The starting design was an antibody Fv that sat against a largely helical surface of the D-alanyl carrier protein from Bacillota, with CDR-H3 at the centre of the interface and the light-chain loops alongside. All structures and effects on binding described here were predicted by computation, and none was measured experimentally.

Target sequence: MDDIKQKVRSFLSKNKSTEQIKDDDDLFEKGFVDSLFSLQLIMYLEKEFRLRIKNKDINEDNFCSIDKIAETVTRLKKK

Starting design: VH: QVQLQQSGAELMKPGASVKISCKATGYTSRSLVIAWVKQRPGHGLEWIGEIFIGNGKTNYNEKFKGKATFTADTSSNTAYMQLSSLTSEDSAVYYCARLEGLLGQFDYWGQGTTLTVSS VL: DIQMTQTTSSLSASLGDRVTISCRASQDIFKFLNWYQQKPDGTVKLLIYYADVLHSGVPSRFSGSGSGTDYSLTISNLEQEDIATYFCQQGFTKPRTFGGGTKLEIK

The two are predicted to dock like this:
């Protein structure tokens, strides 16, 4: 979980500083996510964690924060 | 489940301004993005823009800059759209809808507000 | 701006039929394609998002498919309540844009 969060923060930091971002902050409200970024995030997660993210898993509730992304990755890795 | 309730129909004269409201209830998320959509017969559906209720950030379709102005009241979870300098071209049904930020869908819609502009 | 084209503006079918409604984008939208139903009374609901994911509460007789620039909505086992106009919409870029709509009527 913490390792997953650190990797996600590192990915997010390539475009914007994450110093002011809490793990439960809404990434869309903070301006981190648009359509192109959504594609890049999904591709990064699949490669980094060696998992498949199905279309039905791609929604705001699963990816709106660092916490939610980590929970989603953890869930998908167990399948 | 989110529900969006819009203010009632409006009959306006050219040159006036009107303010349409969209109140969200049943929403449990910390953040709400409300989009506005115009529908005229023969012109289909047009995205006007959106507002982040939590921080007031806006995105406007360039076509509607100067026509539409968005505001919000965070305490009541209500978004507002003001249309200025009304003409007959502004006669339409206006919807508010909740914008899902990851994939850009409108997952919940208000009932629509009919605006009629006539002399 | 990305144009969304629904070449069929009106479609007539019988109860129990399977119908397919097409939508084309002027450029790749990477499955950021959503489908909406507008009933005659003006009520609008999301049916399908991300090309093929069924929105909560939508009957399973609705399905979506496509990628790139070409997308479709399929309605199986057509019912009277499916009388509506169907719109596609791309969620990939701003301005967010809709297809012109396909009005479905039942004979």
């Amino acid at each position: 979980m913490d390792d997953i969060k650190q990797k996600v923060r590192s990915f997010l930091s390539k475009n914007k500083s994450t110093e002011q971002i809490k793990d439960d902050d809404d990434l869309f409200e903070k301006g981190f996510v648009d359509s192109l970024f959504s594609l890049q995030l999904i591709m990064y997660l699949e490669k980094e964690f060696r998992l498949r993210i199905k279309n039905k898993d791609i929604n705001e509730d699963n990816f709106c924060s660092i916490d939610k992304i980590a929970e989603t990755v953890t869930r998908l890795k167990k399948k | 489940q989110v529900q969006l309730q819009q203010s009632g129909a409006e009959l306006m004269k050219p040159g006036a301004s009107v303010k349409i409201s969209c109140k969200a209830t049943g929403y449990t998320s910390r953040s709400l993005v409300i989009a506005w959509v115009k529908q005229r017969p023969g012109h289909g559906l047009e995205w006007i823009g959106e507002i982040f209720i939590g921080n007031g950030k806006t995105n406007y379709n360039e076509k509607f800059k100067g026509k539409a102005t968005f505001t919000a009241d965070t305490s009541s979870n209500t978004a507002y759209m003001q249309l200025s300098s009304l003409t007959s071209e502004d006669s339409a049904v206006y919807y508010c809808a909740r914008l899902e930020g990851l994939l850009g869908q409108f997952d919940y819609w208000g009932q629509g507000t009919t605006l009629t502009v006539s002399s | 701006d990305i144009q969304m084209t629904q070449t069929t503006s009106s479609l007539s079918a019988s109860l129990g039929d399977r119908v397919t409604i097409s939508c084309r984008a002027s450029q790749d939208i990477f499955k950021f394609l959503n489908w909406y139903q507008q009933k005659p009374d003006g009520t609008v609901k999301l049916l399908i998002y991300y090309a093929d994911v069924l929105h909560s509460g939508v009957p399973s007789r609705f399905s979506g498919s496509g990628s790139g620039t070409d997308y479709s909505l399929t309605i199986s086992n057509l019912e009277q309540e499916d009388i509506a106009t169907y719109f596609c919409q791309q969620g990939f870029t701003k301005p967010r844009t809709f297809g012109g709509g396909t009005k479905l009527e039942i004979k």

Binder residues carry the prefix H: (heavy) or L: (light), target residues have none, and numbering is sequential along each chain. H:Leu102 lay among Phe28, Ser38, Ile58, Asn59, Glu60 and Phe63. Glu60 formed a salt bridge with H:Arg98 and also met H:Glu100 and H:Gly101. CDR-L1 and CDR-L3 covered Ser35 and Leu39, while CDR-L2 rested on Asn55, Lys56 and Ile58. This Fv served as the first working design.

H:S31Y, in CDR-H1, made the modelled interaction much weaker. The serine had only grazed Asp26 and Glu29, and the mutant could not be placed reliably on the target. A bulky ring may not have fitted beside this acidic edge.

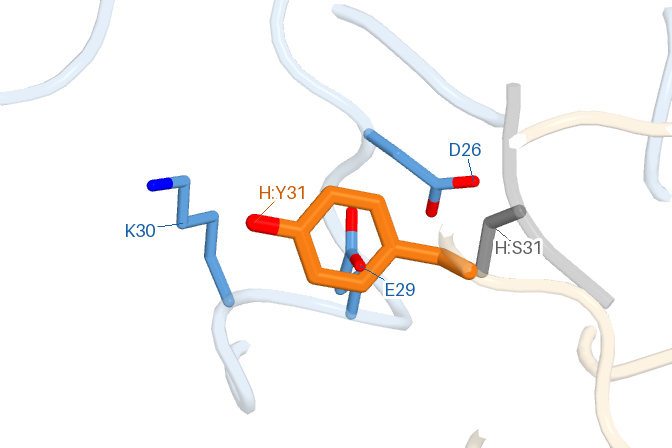
H:S31Y is overlaid on the starting pose near Asp26, Glu29 and Lys30, with the old side chain gray, the new one orange and target residues blue. The close-ups each come from a single predicted structure, whose polar contacts are dashed; a bond that most other predictions lack is treated as absent in the text.

H:L103P, in CDR-H3, was predicted to diminish binding sharply. The leucine had rested against Ile58, and no dependable pose emerged with proline. The mutation probably cost a hydrophobic contact and may also have distorted the loop backbone.

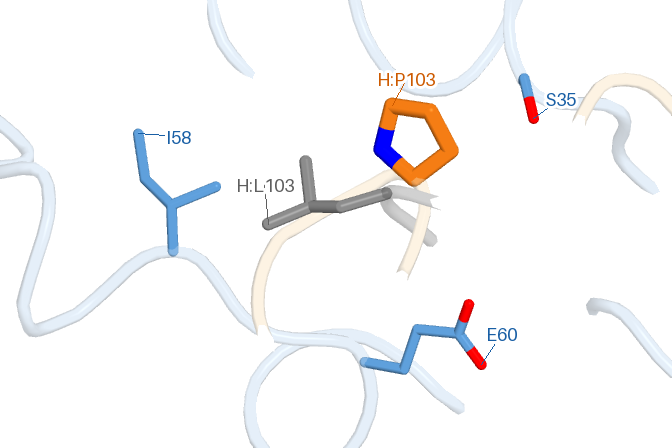
H:L103P is shown with Ser35, Ile58 and Glu60.

With H:R98D + L:K31R, the modelled interface deteriorated severely. H:Arg98 in CDR-H3 had paired with Glu60, whereas L:Lys31 in CDR-L1 had scarcely reached Asn55. The mutant's placement was uncertain. Repulsion between the new aspartate and Glu60 was a plausible cause, although the two mutations were not separated.

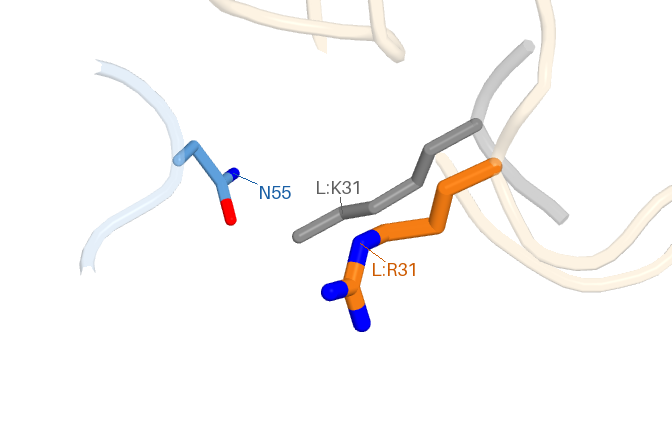
L:K31R is shown beside Asn55.

H:R98N was expected to reduce affinity. A short, neutral asparagine could not reproduce the salt bridge to Glu60, and the pose was again unresolved. Both replacements were consistent with a need for positive charge here.

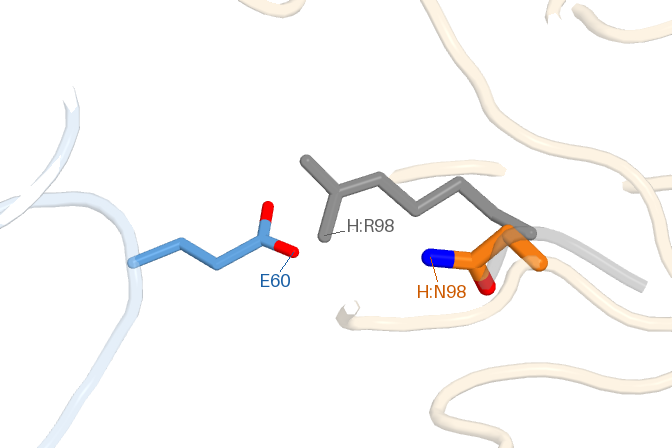
H:R98N is shown beside Glu60.

H:G101Q, in CDR-H3, strengthened the modelled interaction. Glutamine kept the backbone hydrogen bond that glycine had made to Glu60 and added packing against Phe28, probably covering aromatic surface that glycine could not reach. This mutant replaced the starting Fv as the working design.

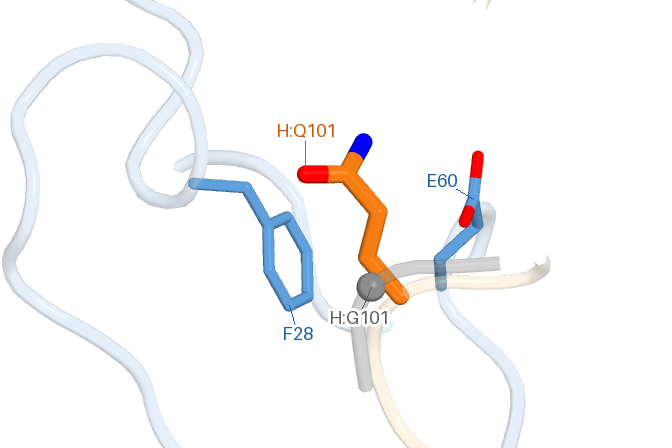
H:G101Q is shown with Phe28 and Glu60.

H:S31G left predicted binding essentially unchanged and was not kept. A marginal contact with Glu29 became a backbone hydrogen bond, but neighbouring H:Arg30 lost its salt bridge to Asp26. The gain and loss may have cancelled.

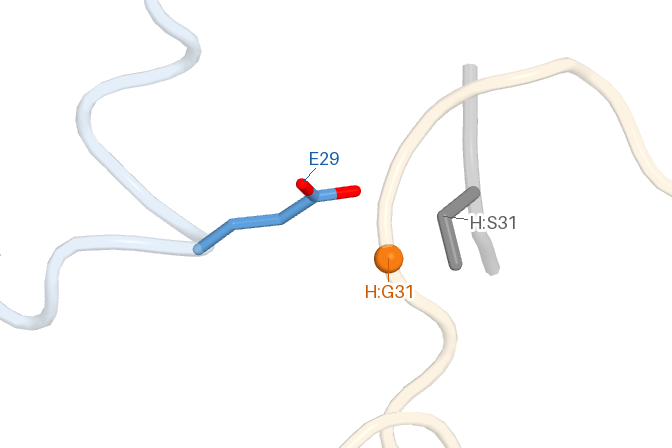
H:S31G is shown beside Glu29.

H:R30F + L:Y50H was predicted to diminish binding greatly. In CDR-H1, H:Arg30 had formed salt bridges with Asp26 and Glu60 and leaned on Cys64; in CDR-L2, L:Tyr50 had covered Asn55 and Ile58. The mutant had no well-defined pose. Loss of the positive charge, a smaller and more polar ring over Ile58, or both could have been responsible.

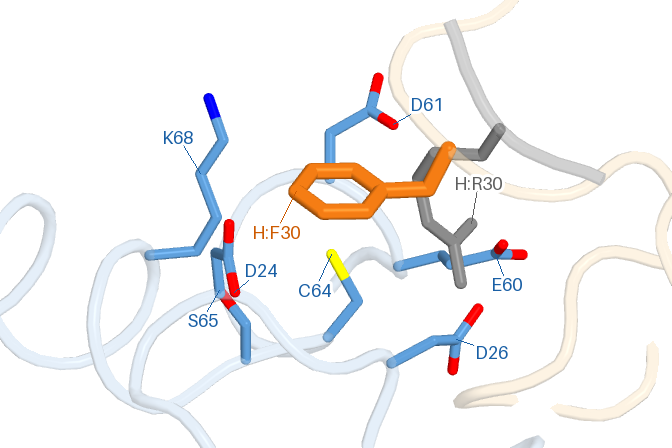
H:R30F is shown with nearby residues including Asp26, Glu60, Asp61 and Cys64.

The modelled interaction became far weaker with H:L102R + L:Y50R. Both original side chains had touched Ile58, and the leucine had also reached Phe28 and Phe63. No reliable arrangement was found for the mutant. Long, charged side chains presumably suited this hydrophobic patch poorly, though neither could be blamed individually.

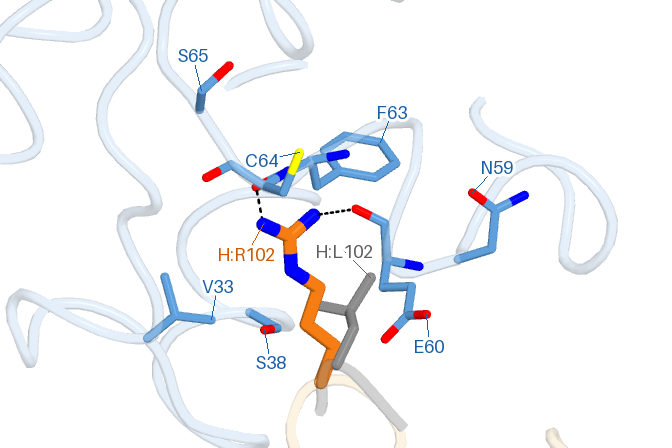
H:L102R is shown with surrounding residues including Ser38, Asn59, Glu60 and Phe63.

H:L102T caused the modelled interface to deteriorate. Threonine still met Ile58 and Asn59 and hydrogen-bonded to the Glu60 backbone, but gave up packing against Phe28, Ser38, Glu60 and Phe63. Elsewhere, H:Asn55 reached Glu29 and H:Gln101 gained a hydrogen bond to Glu60, while L:Phe92 lost its packing against Ser35. The new contacts apparently could not replace leucine's hydrophobic bulk.

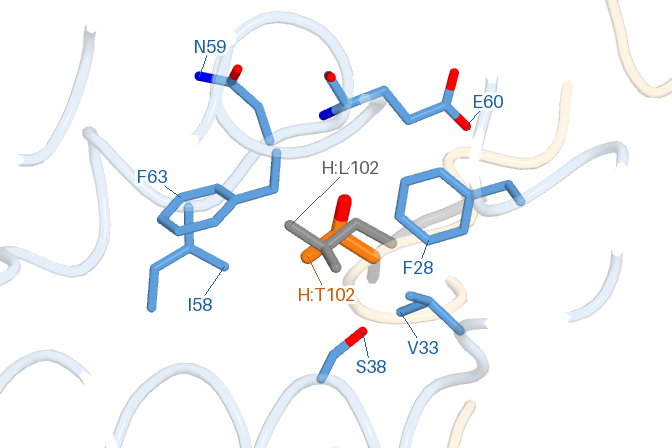
H:L102T is shown with residues including Phe28, Ile58, Asn59, Glu60 and Phe63.

A large reduction in affinity was expected from L:K31L + L:Y50S. The lysine had only brushed Asn55, whereas the tyrosine had lain across Asn55 and Ile58, and the mutant could not be positioned with confidence. Removal of the ring seemed the likelier cause, but L:Tyr50 was never mutated alone.

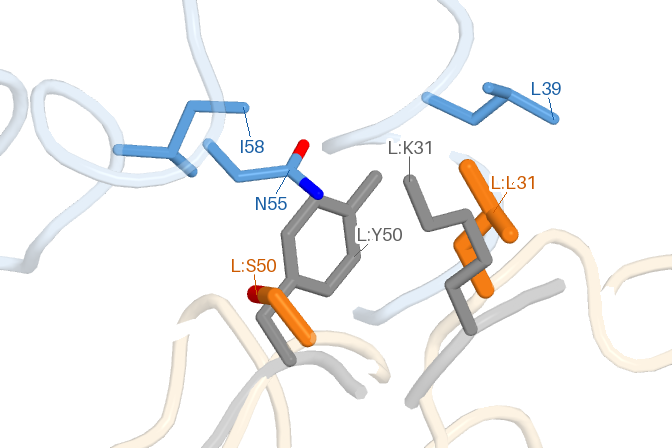
L:K31L + L:Y50S is shown with Leu39, Asn55 and Ile58.

L:D52N, in CDR-L2, made no appreciable difference to the modelled interaction. Asparagine preserved the hydrogen bond to Asn55, and H:Gln101 gained one to Glu60. The contact with Asn55 evidently did not require a negative charge. The working design retained aspartate.

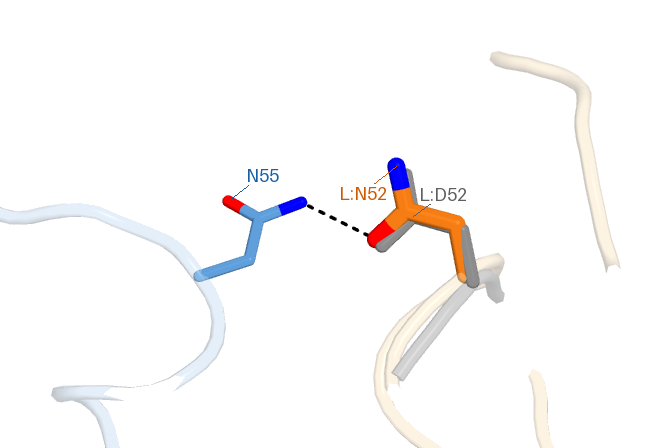
L:D52N is shown beside Asn55.

H:L102S weakened the modelled interaction. Of leucine's packing partners, serine kept only Phe28 and Asn59. As with threonine, H:Gln101 gained a hydrogen bond to Glu60 and L:Phe92 no longer pressed against Ser35. Both small polar residues appeared to leave the site underfilled.

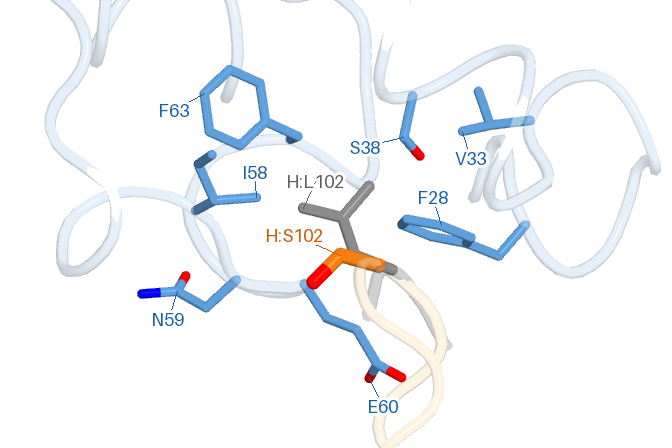
H:L102S is shown with residues including Phe28, Ser38, Ile58, Asn59 and Phe63.

Predicted affinity stayed about level with L:V53A, in CDR-L2. Valine had rested on Asn55 and Lys56, whereas alanine only skimmed Asn55, suggesting that this packing contributed little. The mutation was not carried forward.

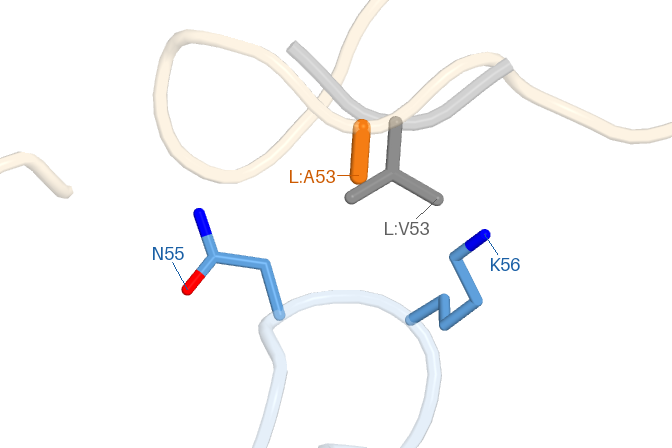
L:V53A is shown with Asn55 and Lys56.

L:F92L, in CDR-L3, was predicted to boost binding. Phenylalanine had engaged Ser35 through packing and a backbone hydrogen bond. Leucine instead settled against Leu36 and Leu39 and made a backbone-to-backbone hydrogen bond with Leu36. New backbone hydrogen bonds also linked H:Gln101 and H:Gly104 to Ser35, and H:Ser31 to Glu29, although H:Arg30 left Cys64. The smaller aliphatic side chain may have matched the target's leucines better and let CDR-H3 approach Ser35. The mutation joined H:G101Q in the working design.

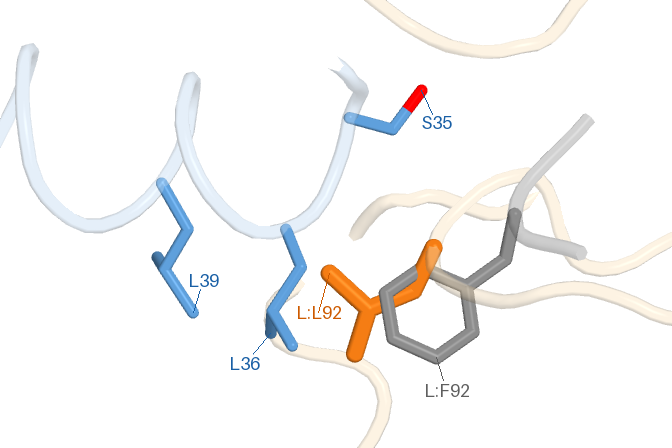
L:F92L is shown with Ser35, Leu36 and Leu39.

The framework mutation L:Y49V made the modelled interface deteriorate markedly. Tyrosine had made only glancing contact with Ile58, and valine made no lasting contact with the target. Hydrogen bonds from H:Ser31 to Glu29 and from L:Lys31 to Asn55 disappeared, as did the contact between L:Val53 and Lys56, while H:Leu102 gained a backbone hydrogen bond to Ser35. The tyrosine's own contact did not explain so large an effect; it may have supported the neighbouring loops.

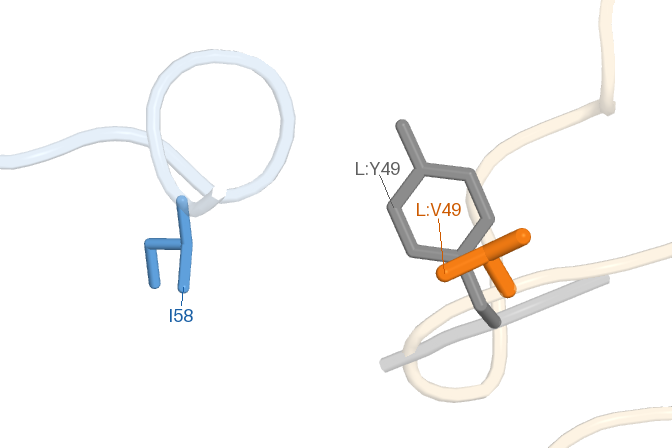
L:Y49V is shown beside Ile58.

H:F52Y + L:F30L was expected to reduce affinity substantially. Local contacts changed little: the CDR-H2 ring still only grazed Phe28 and Glu29, and the CDR-L1 residue still lay against Leu39. However, the backbone hydrogen bonds from H:Gln101 and H:Gly104 to Ser35 and from H:Ser31 to Glu29 were lost. Added packing of H:Arg30 against Cys64 and H:Gln101 against Glu60 apparently did not compensate. Either mutation could have shifted the fit.

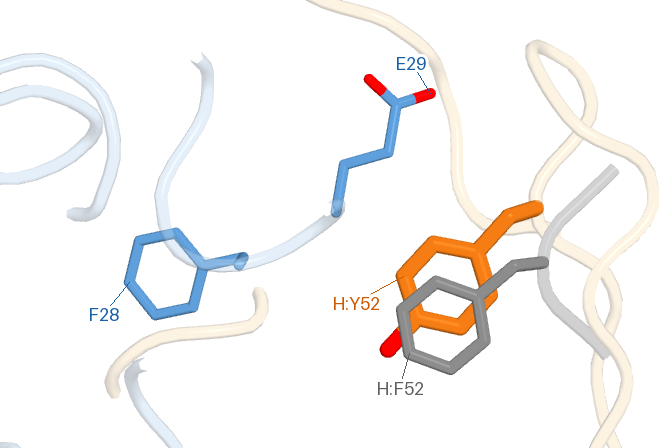
H:F52Y is shown with Phe28 and Glu29.

With H:F52L + H:E100S, the modelled interface improved, and both mutations were kept. H:Leu52, like the phenylalanine, hardly touched Phe28 and Glu29. In CDR-H3, H:Glu100 had packed against Glu60 and hydrogen-bonded to its backbone, bringing like charges together; serine offered Glu60 a hydrogen bond without the charge. H:Arg30 regained Cys64, while H:Leu102 lost its packing against Ser38 and the backbone hydrogen bonds from H:Ser31 to Glu29 and H:Gln101 to Glu60 disappeared. Relief of repulsion was the simplest interpretation, but neither mutation was tested alone.

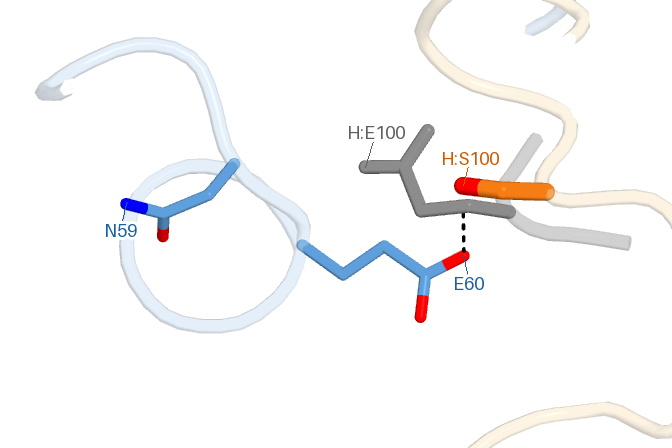
H:E100S is shown with Asn59 and Glu60.

The best design overall carried H:F52L + H:E100S + H:G101Q + L:F92L. Its interface was modelled with confidence, and its predicted binding was far stronger than that of the starting Fv.

Final design: VH: QVQLQQSGAELMKPGASVKISCKATGYTSRSLVIAWVKQRPGHGLEWIGEILIGNGKTNYNEKFKGKATFTADTSSNTAYMQLSSLTSEDSAVYYCARLSQLLGQFDYWGQGTTLTVSS VL: DIQMTQTTSSLSASLGDRVTISCRASQDIFKFLNWYQQKPDGTVKLLIYYADVLHSGVPSRFSGSGSGTDYSLTISNLEQEDIATYFCQQGLTKPRTFGGGTKLEIK

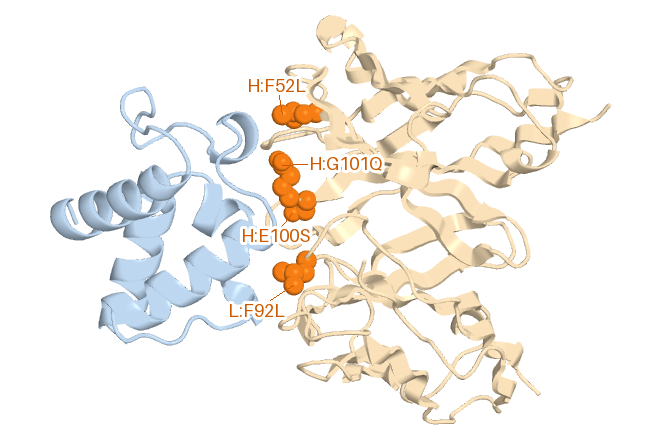
The final complex is shown with the target pale blue, the binder pale orange and side chains that differ from the start as orange spheres.

Overall, the predictions favored a hydrophobic centre with positive or neutral partners for the acidic residues beside it. At the centre, they favored leucines at H:102, against Phe28, Ile58 and Phe63, and at H:103, against Ile58, with H:Gln101 reaching Phe28. Around Glu60 and Asp61, the preferred arrangement comprised H:Arg98, H:Arg30 and an uncharged H:Ser100, although evidence for the last two came only from paired mutations. On the light chain, the predictions favored an aliphatic L:Leu92 against Leu36 and Leu39, with backbone hydrogen bonds from the nearby loops to Ser35, and retention of L:Tyr49 and probably L:Tyr50. Positions L:52 and L:53 tolerated modest changes. The predictions argued against a bulky ring at H:31, proline at H:103, small polar residues at H:102 and loss of the positive charge at H:98.